# A minibinder on the aromatic face of a glyoxalase-family protein

The starting design is a 65-residue helical minibinder that lays its first helix across strands and loops of a Streptomyces glyoxalase/bleomycin resistance protein/dioxygenase. Every structure and binding outcome here comes from computation rather than experiment.

Target: MARMETNRADDIGGGCGADEEVIPVLRVADAAVAVAWYARLGFVQQWEHRFEPGLPVFTEVARGRVRLFLSEHMGDARPDTLVHLRVTDLDAVAAEFGAEPEEQPWGRETELRDPDGNRLRVGSVDG

Starting design: QRRFTPEQNRILLAPYRDYFERLAREQGFTDEEIERAARAFAEEPGPPTAEELRAWFAEFKREHQ

The predicted pose of the binder on its target:
Amino acid sequence: MARMETNRADDIGGGCGADEEVIPVLRVADAAVAVAWYARLGFVQQWEHRFEPGLPVFTEVARGRVRLFLSEHMGDARPDTLVHLRVTDLDAVAAEFGAEPEEQPWGRETELRDPDGNRLRVGSVDG
Amino acid sequence: QRRFTPEQNRILLAPYRDYFERLAREQGFTDEEIERAARAFAEEPGPPTAEELRAWFAEFKREHQ
């Protein structure tokens, strides 16, 4: 009699484990262009680094607690990455990009594509 | 002060690894010394520019042979 165990962690207990996070690294061709695009999604650049003129930039952008790294390094992040992003202002985001959210079984969402082909599937927190 | 935090240095070391190693080899570091230097760099507030990184390597080598 074999039983399959589901190991779905119930670690969404907000106050517990709040110091753990996942920070996607997205491949971008031009950090300045990407930072400007992510600003339309409400992300604010936190810092950037380049060792010398002509070398690739690495930077962090953040929206509240959501952090993303944007990397110009070819051997770092791979292009065409997909992430889900859940926001409190889906309708405002959709309007900014001229998009219409679609109804899905899991809620309303719209998929955006940044200048480098990375895809953001943007949905609403709790609906 | 324009130094990065240790966290920022750890994050930067991965994408800049080849550059970090090249600068170290220019100053005579062996593979073993580079590995030690990388661990030390990741744990301290680090230099933000290429010139400051070169100075950091020189000081590191002096302190560790």

Helix 1 covers the target's Trp47, His49, Phe51, Phe58, Phe69 and His73. Helix 3 and the loop before it meet the target's His49, Phe51 and Glu52.

Each design is built from, and compared with, the parent sequence, meaning the best so far. Mutated positions belong to the binder, and the residues they touch belong to the target.

## Helix 1 and the aromatic patch

Q: Leu12 rests on the target's Trp47, His49 and Phe58, Pro15 on Phe58 and His73, and Ala50 on Glu52. With alanine in place of Leu12, tryptophan in place of Pro15 and glycine in place of Ala50, is predicted binding stronger or weaker?

A: Predicted binding is far weaker, and the binder finds no reliable placement. Alanine may underfill its site while tryptophan crowds a neighbouring one.

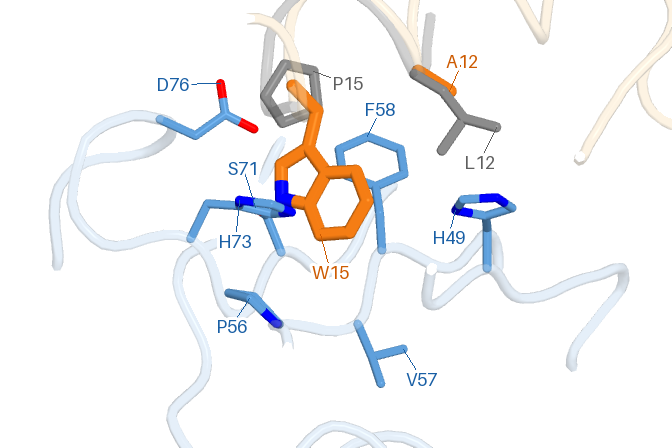
Trp15 and Ala12, overlaid on the parent's pose near target His49, Phe58 and His73, with old side chains gray, new ones orange and target residues blue. Here and below, any dashes link polar atoms that lie close in one sampled model; the discussion ignores those that don't recur across predictions.

Q: Does glutamine in place of Leu12 alone, against the target's Trp47, His49 and Phe58, outperform the parent sequence in predicted binding?

A: No, it is predicted to underperform, and its pose is uncertain. A polar amide probably gains too little among these rings to repay the loss of its surrounding water.

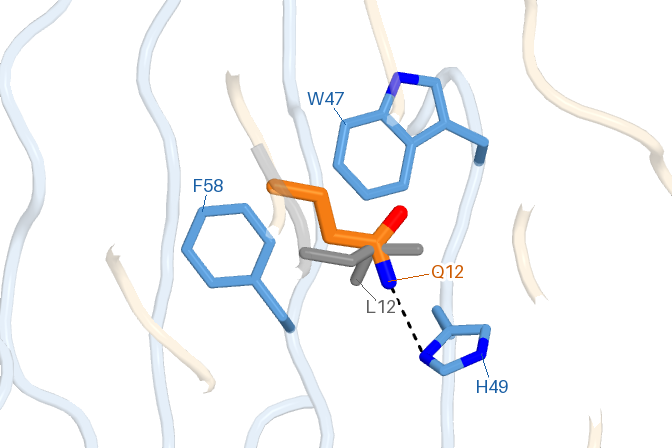
Gln12 with target Trp47, His49 and Phe58.

Q: Leu12 lies among the target's rings, Tyr16 hydrogen-bonds to the backbone of His49 and Pro56, and Tyr19 bonds to Glu52. What is the computed outcome of tryptophan in place of both Leu12 and Tyr19, with asparagine in place of Tyr16?

A: Computed binding is severely impaired, with no dependable pose. Asparagine likely falls short of tyrosine's partners, and the tryptophans may be too bulky.

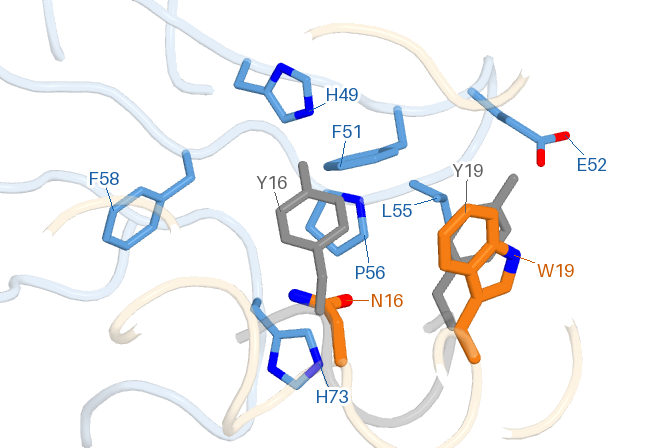
Asn16 and Trp19 with target His49, Phe51, Glu52 and Pro56.

Q: Pro15 touches the target's Phe58 and His73, Pro48 bonds through its backbone to His49, and the binder's Glu51 has no lasting partner. Should isoleucine in place of both prolines, with alanine in place of Glu51, be avoided?

A: Yes, predicted binding drops and the placement becomes doubtful. Branched isoleucine may fit poorly beside the target's His73, though no mutation is tested separately.

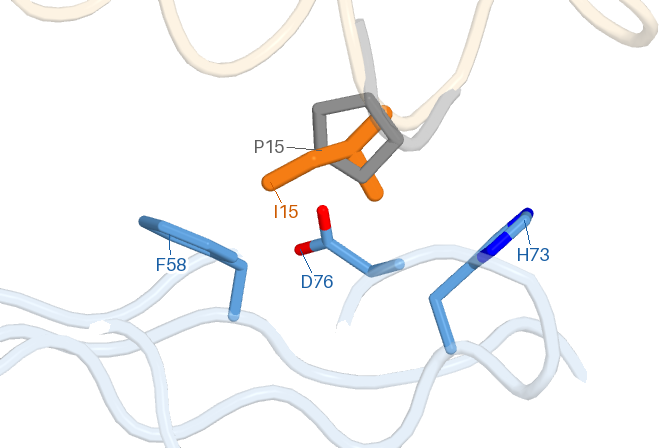
Ile15 with target Phe58, His73 and Asp76.

Q: Gln8 leans on the target's Trp47, Pro15 on Phe58 and His73, and Tyr16 on His49, Phe51 and His73. Do lysine in place of Gln8, aspartate in place of Pro15 and proline in place of Tyr16 weaken or strengthen the modelled grip?

A: They greatly weaken the modelled grip, and no clear pose emerges. Proline removes the tyrosine's ring and hydroxyl, while aspartate may be repelled by the target's Asp76.

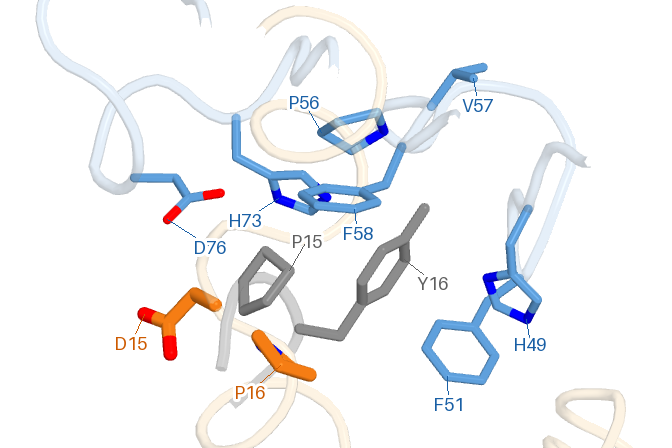
Pro16 and Asp15, overlaid on the parent's pose near target His49, Phe51, His73 and Asp76.

Q: Leu12 and Pro15 share the target's Phe58, and Thr49 grazes Phe51. Do glutamine in place of Leu12, leucine in place of Pro15 and tyrosine in place of Thr49 push predicted affinity up or down?

A: Predicted affinity goes sharply down, without a settled pose. Gln12 is already unfavorable alone, and the other mutations apparently add to the cost.

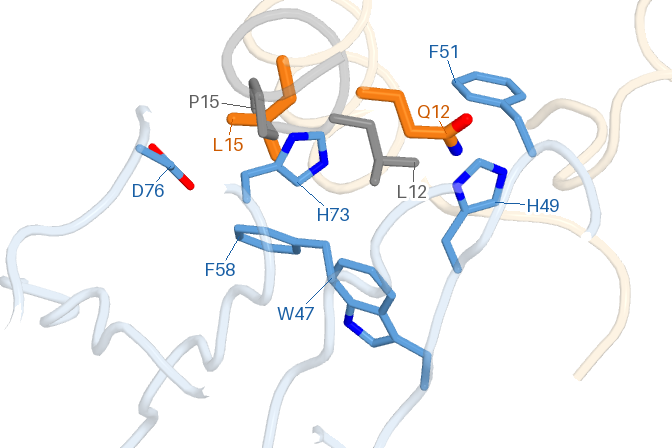
Leu15 and Gln12 with target Trp47, His49, Phe58 and His73.

Q: Gln8 contacts the target's Trp47, Ile11 covers Phe58 and Phe69, and Pro45 makes no regular contact. With glutamate in place of Gln8, arginine in place of Ile11 and glycine in place of Pro45, is predicted binding stronger or weaker?

A: Predicted binding is much weaker, and the pose is unreliable. The new charges plausibly suit this oily surface poorly.

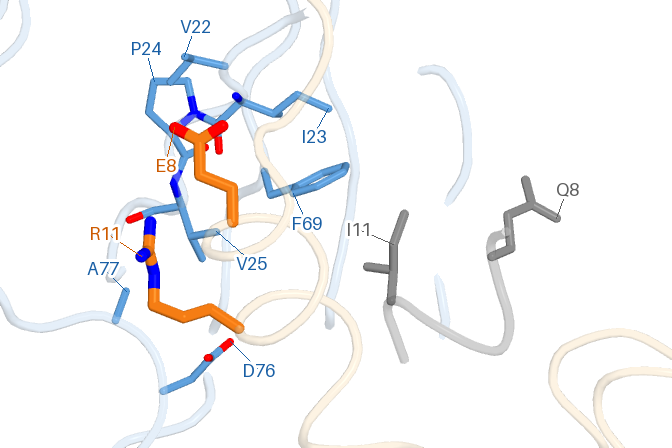
Arg11 and Glu8, overlaid on the parent's pose near target Ile23, Phe69 and Asp76.

## The flanking loops and the His49 region

Q: Leu12 sits on the target's Trp47, His49 and Phe58, Pro48 bonds to His49, and Ala50 meets Phe51 and Glu52. Does a design with valine in place of both Leu12 and Pro48, and glycine in place of Ala50, outperform the parent sequence in predicted binding?

A: Yes, it is predicted to outperform it and becomes the parent sequence. Val12 keeps leucine's partners, and the binder's Ile11 now reaches the target's Trp47. Val48 only brushes the surface, while Gly50 leaves the target's Glu52 but keeps its backbone bond with Phe51. Compact valine may let helix 1 settle more snugly, but the credit cannot be divided.

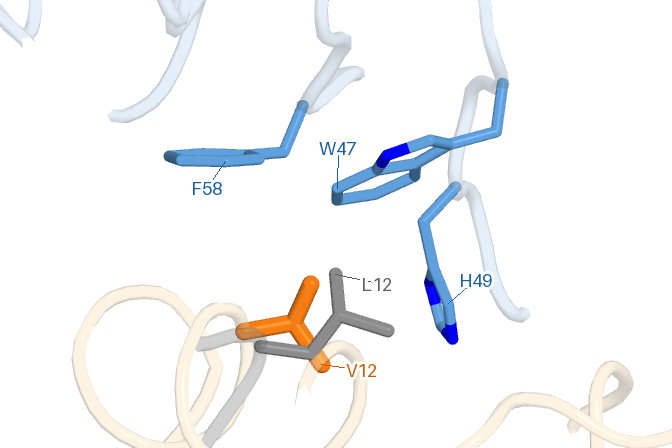
Val12 with target Trp47, His49 and Phe58.

Q: Ile11 covers the target's Trp47, Phe58 and Phe69, Tyr16 bonds to the His49 and Pro56 backbone, and Pro47 skims His49 and Phe51. What is the computed outcome of leucine in place of both Ile11 and Tyr16, with alanine in place of Pro47?

A: Computed binding is heavily impaired, with no trustworthy pose. Leucine's side chain cannot make tyrosine's hydrogen bonds, a likely contributor.

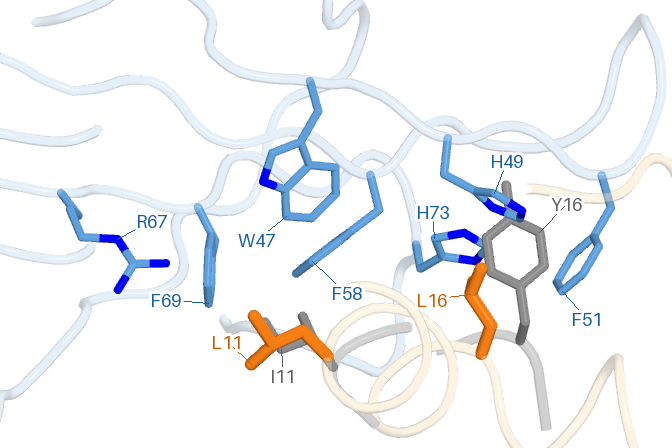
Leu16 and Leu11 with target His49, Phe51, Phe58 and Phe69.

Q: Phe4, in the binder's opening loop, rests on the target's His49. Should leucine in place of Phe4 be avoided?

A: No, it boosts predicted binding and joins the parent sequence. Leu4 touches the same histidine, so the contacts do not explain the gain; a smaller hydrophobic group may simply fit more easily.

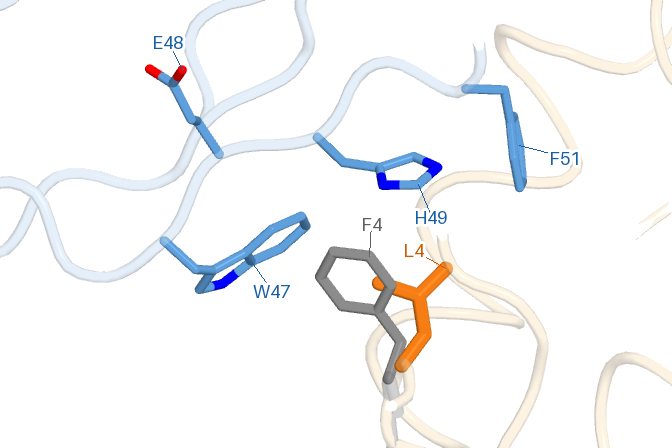
Leu4 with target Trp47, Glu48 and His49.

Q: Leu4 touches the target's His49, Glu7 pairs with Arg67 near the like-charged Glu21, and Tyr16 bonds to the His49 and Pro56 backbone. Do isoleucine in place of Leu4, aspartate in place of Glu7 and serine in place of Tyr16 weaken or strengthen the modelled grip?

A: The modelled grip weakens greatly, and no firm placement remains. Serine has a hydroxyl but probably lacks the reach, and shorter aspartate may strain the salt bridge.

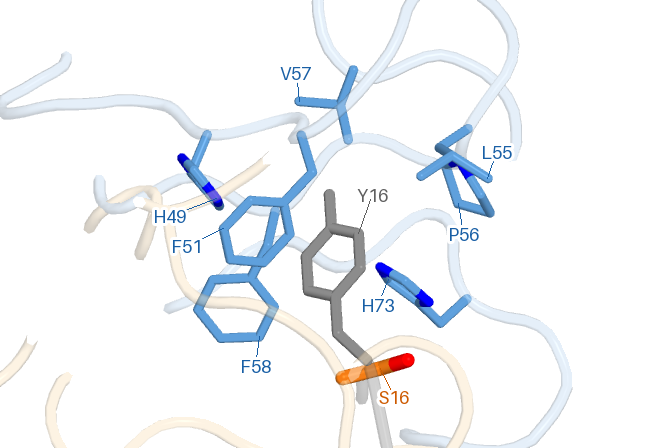
Ser16, overlaid on the parent's pose near target His49, Phe51, Pro56 and His73.

Q: Pro15 lies against the target's Phe58, His73 and Asp76, Ala42 has no stable contact, and Val48 lightly touches His49, Arg50 and Phe51. Do serine in place of Pro15, glycine in place of Ala42 and arginine in place of Val48 push predicted affinity up or down?

A: Predicted affinity goes up, and all three enter the parent sequence. Ser15 keeps the backbone bond to the target's His73 and adds a hydrogen bond to Asp76. Arg48 bonds to the target's His49 and Glu48 backbone, Tyr16 gains a bond to His73, and Gly42 stays off the interface. The added polar contacts likely account for the gain.

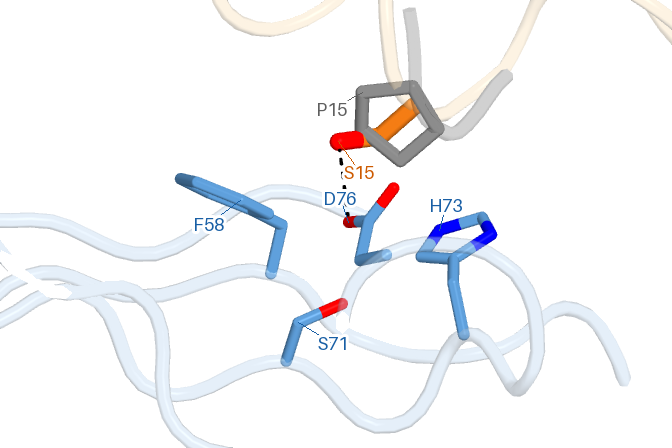
Ser15 with target Phe58, Ser71, His73 and Asp76.

Q: Leu4 meets the target's His49, Gln8 meets Trp47, and Pro47 skims His49 and Phe51. With glutamine in place of Leu4, tyrosine in place of Gln8 and phenylalanine in place of Pro47, is predicted binding stronger or weaker?

A: Predicted binding is far weaker, with the pose unresolved. The added rings may crowd the interface, and glutamine gives up a hydrophobic contact.

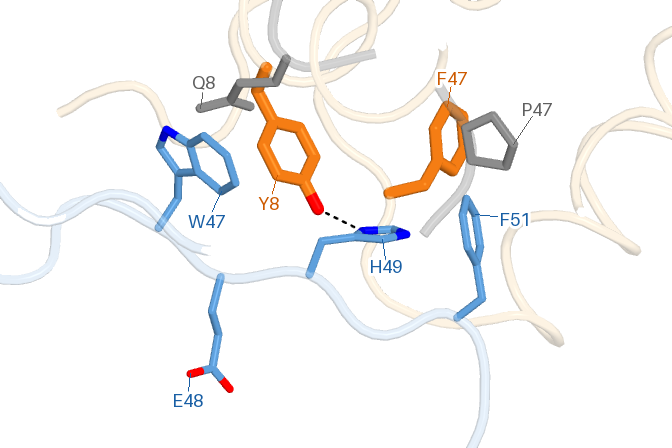
Tyr8 and Phe47 with target Trp47, His49 and Phe51.

## Helices 1 and 3 around the Phe51 loop

Q: Gln8 touches the target's Trp47, Pro47 grazes His49 and Phe51, and Gly50 bonds backbone to backbone with Phe51. Does a design with valine in place of Gln8, arginine in place of Pro47 and isoleucine in place of Gly50 outperform the parent sequence in predicted binding?

A: No, it is predicted to underperform badly and has no convincing pose. Isoleucine may obstruct a close backbone approach that glycine and alanine both allow.

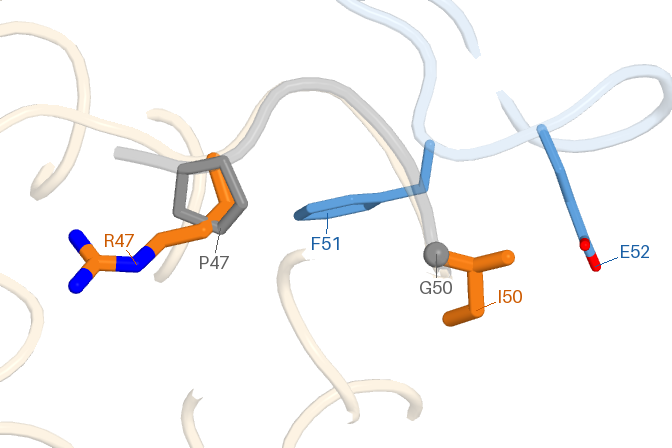
Ile50 and Arg47 with target Phe51 and Glu52.

Q: Ile11 spans the target's Trp47, Phe58 and Phe69, Pro47 brushes His49 and Phe51, and Arg54 forms a salt bridge with Glu52. What is the computed outcome of methionine in place of Ile11, glycine in place of Pro47 and alanine in place of Arg54?

A: Computed binding is greatly impaired. Met11 loses the target's Trp47, Gly47 only skims His49, and the salt bridge disappears. Tyr16 also loses its hold on the target's His49 and its bond to His73, suggesting that the binder shifts.

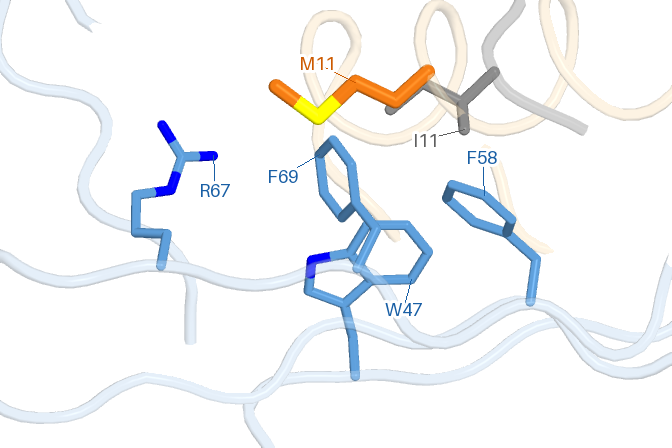
Met11 with target Trp47, Phe58, Arg67 and Phe69.

Q: Arg48 hydrogen-bonds to the target's His49 and Glu48 backbone. Should histidine in place of Arg48 be avoided?

A: Yes, predicted binding drops. His48 rests on the target's His49 but makes neither bond, which suggests that arginine's length and hydrogen-bond donors matter.

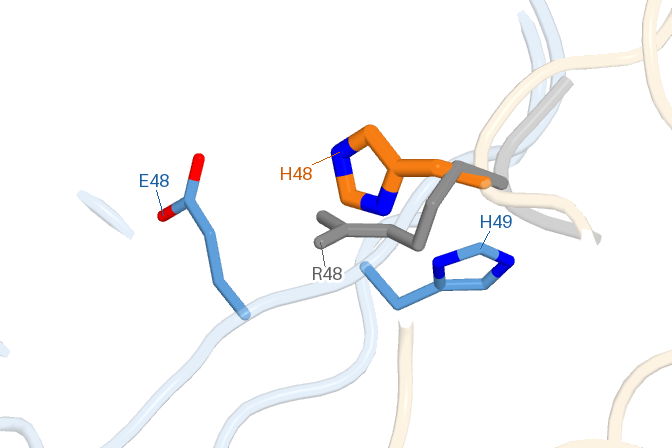
His48 with target Glu48 and His49.

Q: Tyr16 bonds to the target's His49, Pro56 and His73, Leu23 has no consistent partner, and Arg54 pairs with Glu52. Do leucine in place of Tyr16, valine in place of Leu23 and alanine in place of Arg54 weaken or strengthen the modelled grip?

A: They weaken the modelled grip severely. Leu16 still touches the target's Phe51 and His73 but makes no hydrogen bonds, and Val23 remains uninvolved. The salt bridge goes, as does Ser15's backbone bond to His73. Oily contact alone seems unable to replace this polar network.

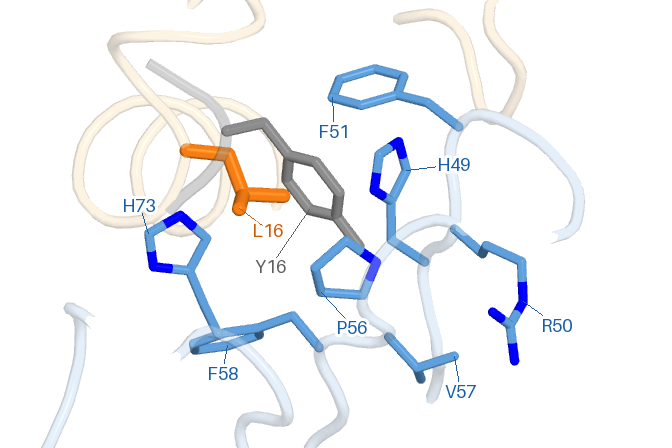
Leu16 with target His49, Phe51, Pro56 and His73.

Q: Tyr19 lies on the target's Phe51 and Leu55 and bonds to Glu52, Arg48 bonds to Glu48 and His49, and Thr49 grazes Phe51. Do tryptophan in place of Tyr19, histidine in place of Arg48 and methionine in place of Thr49 push predicted affinity up or down?

A: Predicted affinity goes steeply down. Trp19 keeps the target's Phe51 and Leu55 but loses Glu52, His48 disengages, and Met49 touches Arg50. Tyr16 loses packing on the target's His49 and Leu55 and its bond to His73. These losses probably compound the known cost of His48.

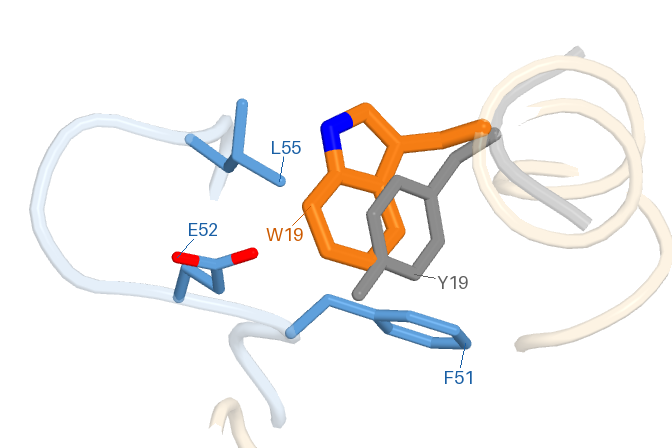
Trp19 with target Phe51, Glu52 and Leu55.

## The whole interface

The best design carries Leu4, Val12, Ser15, Gly42, Arg48 and Gly50. It is predicted to bind far better than the start, with a confidently modelled interface.

Final design: QRRLTPEQNRIVLASYRDYFERLAREQGFTDEEIERAARAFGEEPGPRTGEELRAWFAEFKREHQ

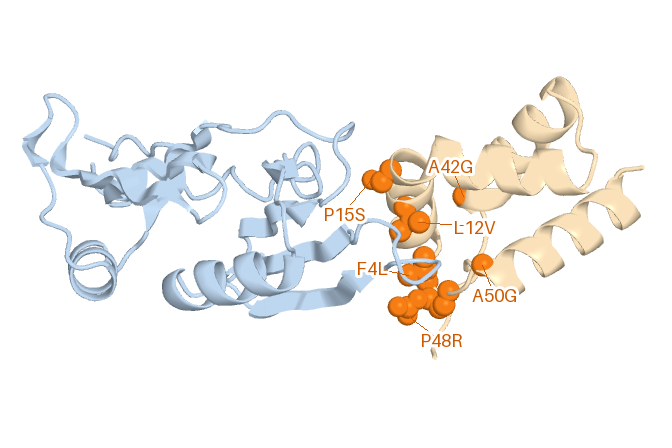
The final complex, with the target pale blue, the binder pale orange and side chains that differ from the start as orange spheres.

The predictions favor moderately sized hydrophobic side chains on the target's aromatic patch: Leu4 at His49, Ile11 over Trp47, Phe58 and Phe69, and Val12 at Trp47, His49 and Phe51. Gln8 stays beside the target's Trp47.

They also favor retaining Tyr16, whose ring packs while its hydroxyl reaches the target's backbone, and Tyr19, which covers Phe51 and bonds to Glu52. Around these, small polar Ser15 suits the target's Asp76, long Arg48 reaches Glu48 and His49, and Gly50 leaves room for the backbone bond to Phe51. Leu53 rests on that same ring, while Glu7 and Arg54 form salt bridges with the target's Arg67 and Glu52.

The clearest mutations to avoid, each tested alone, are glutamine at binder position 12 and histidine at 48. Replacing either tyrosine, adding charge at 11, adding bulk at 12, 15 or 50, and removing Arg54 also accompany weaker predicted binding, though only in combination with other mutations.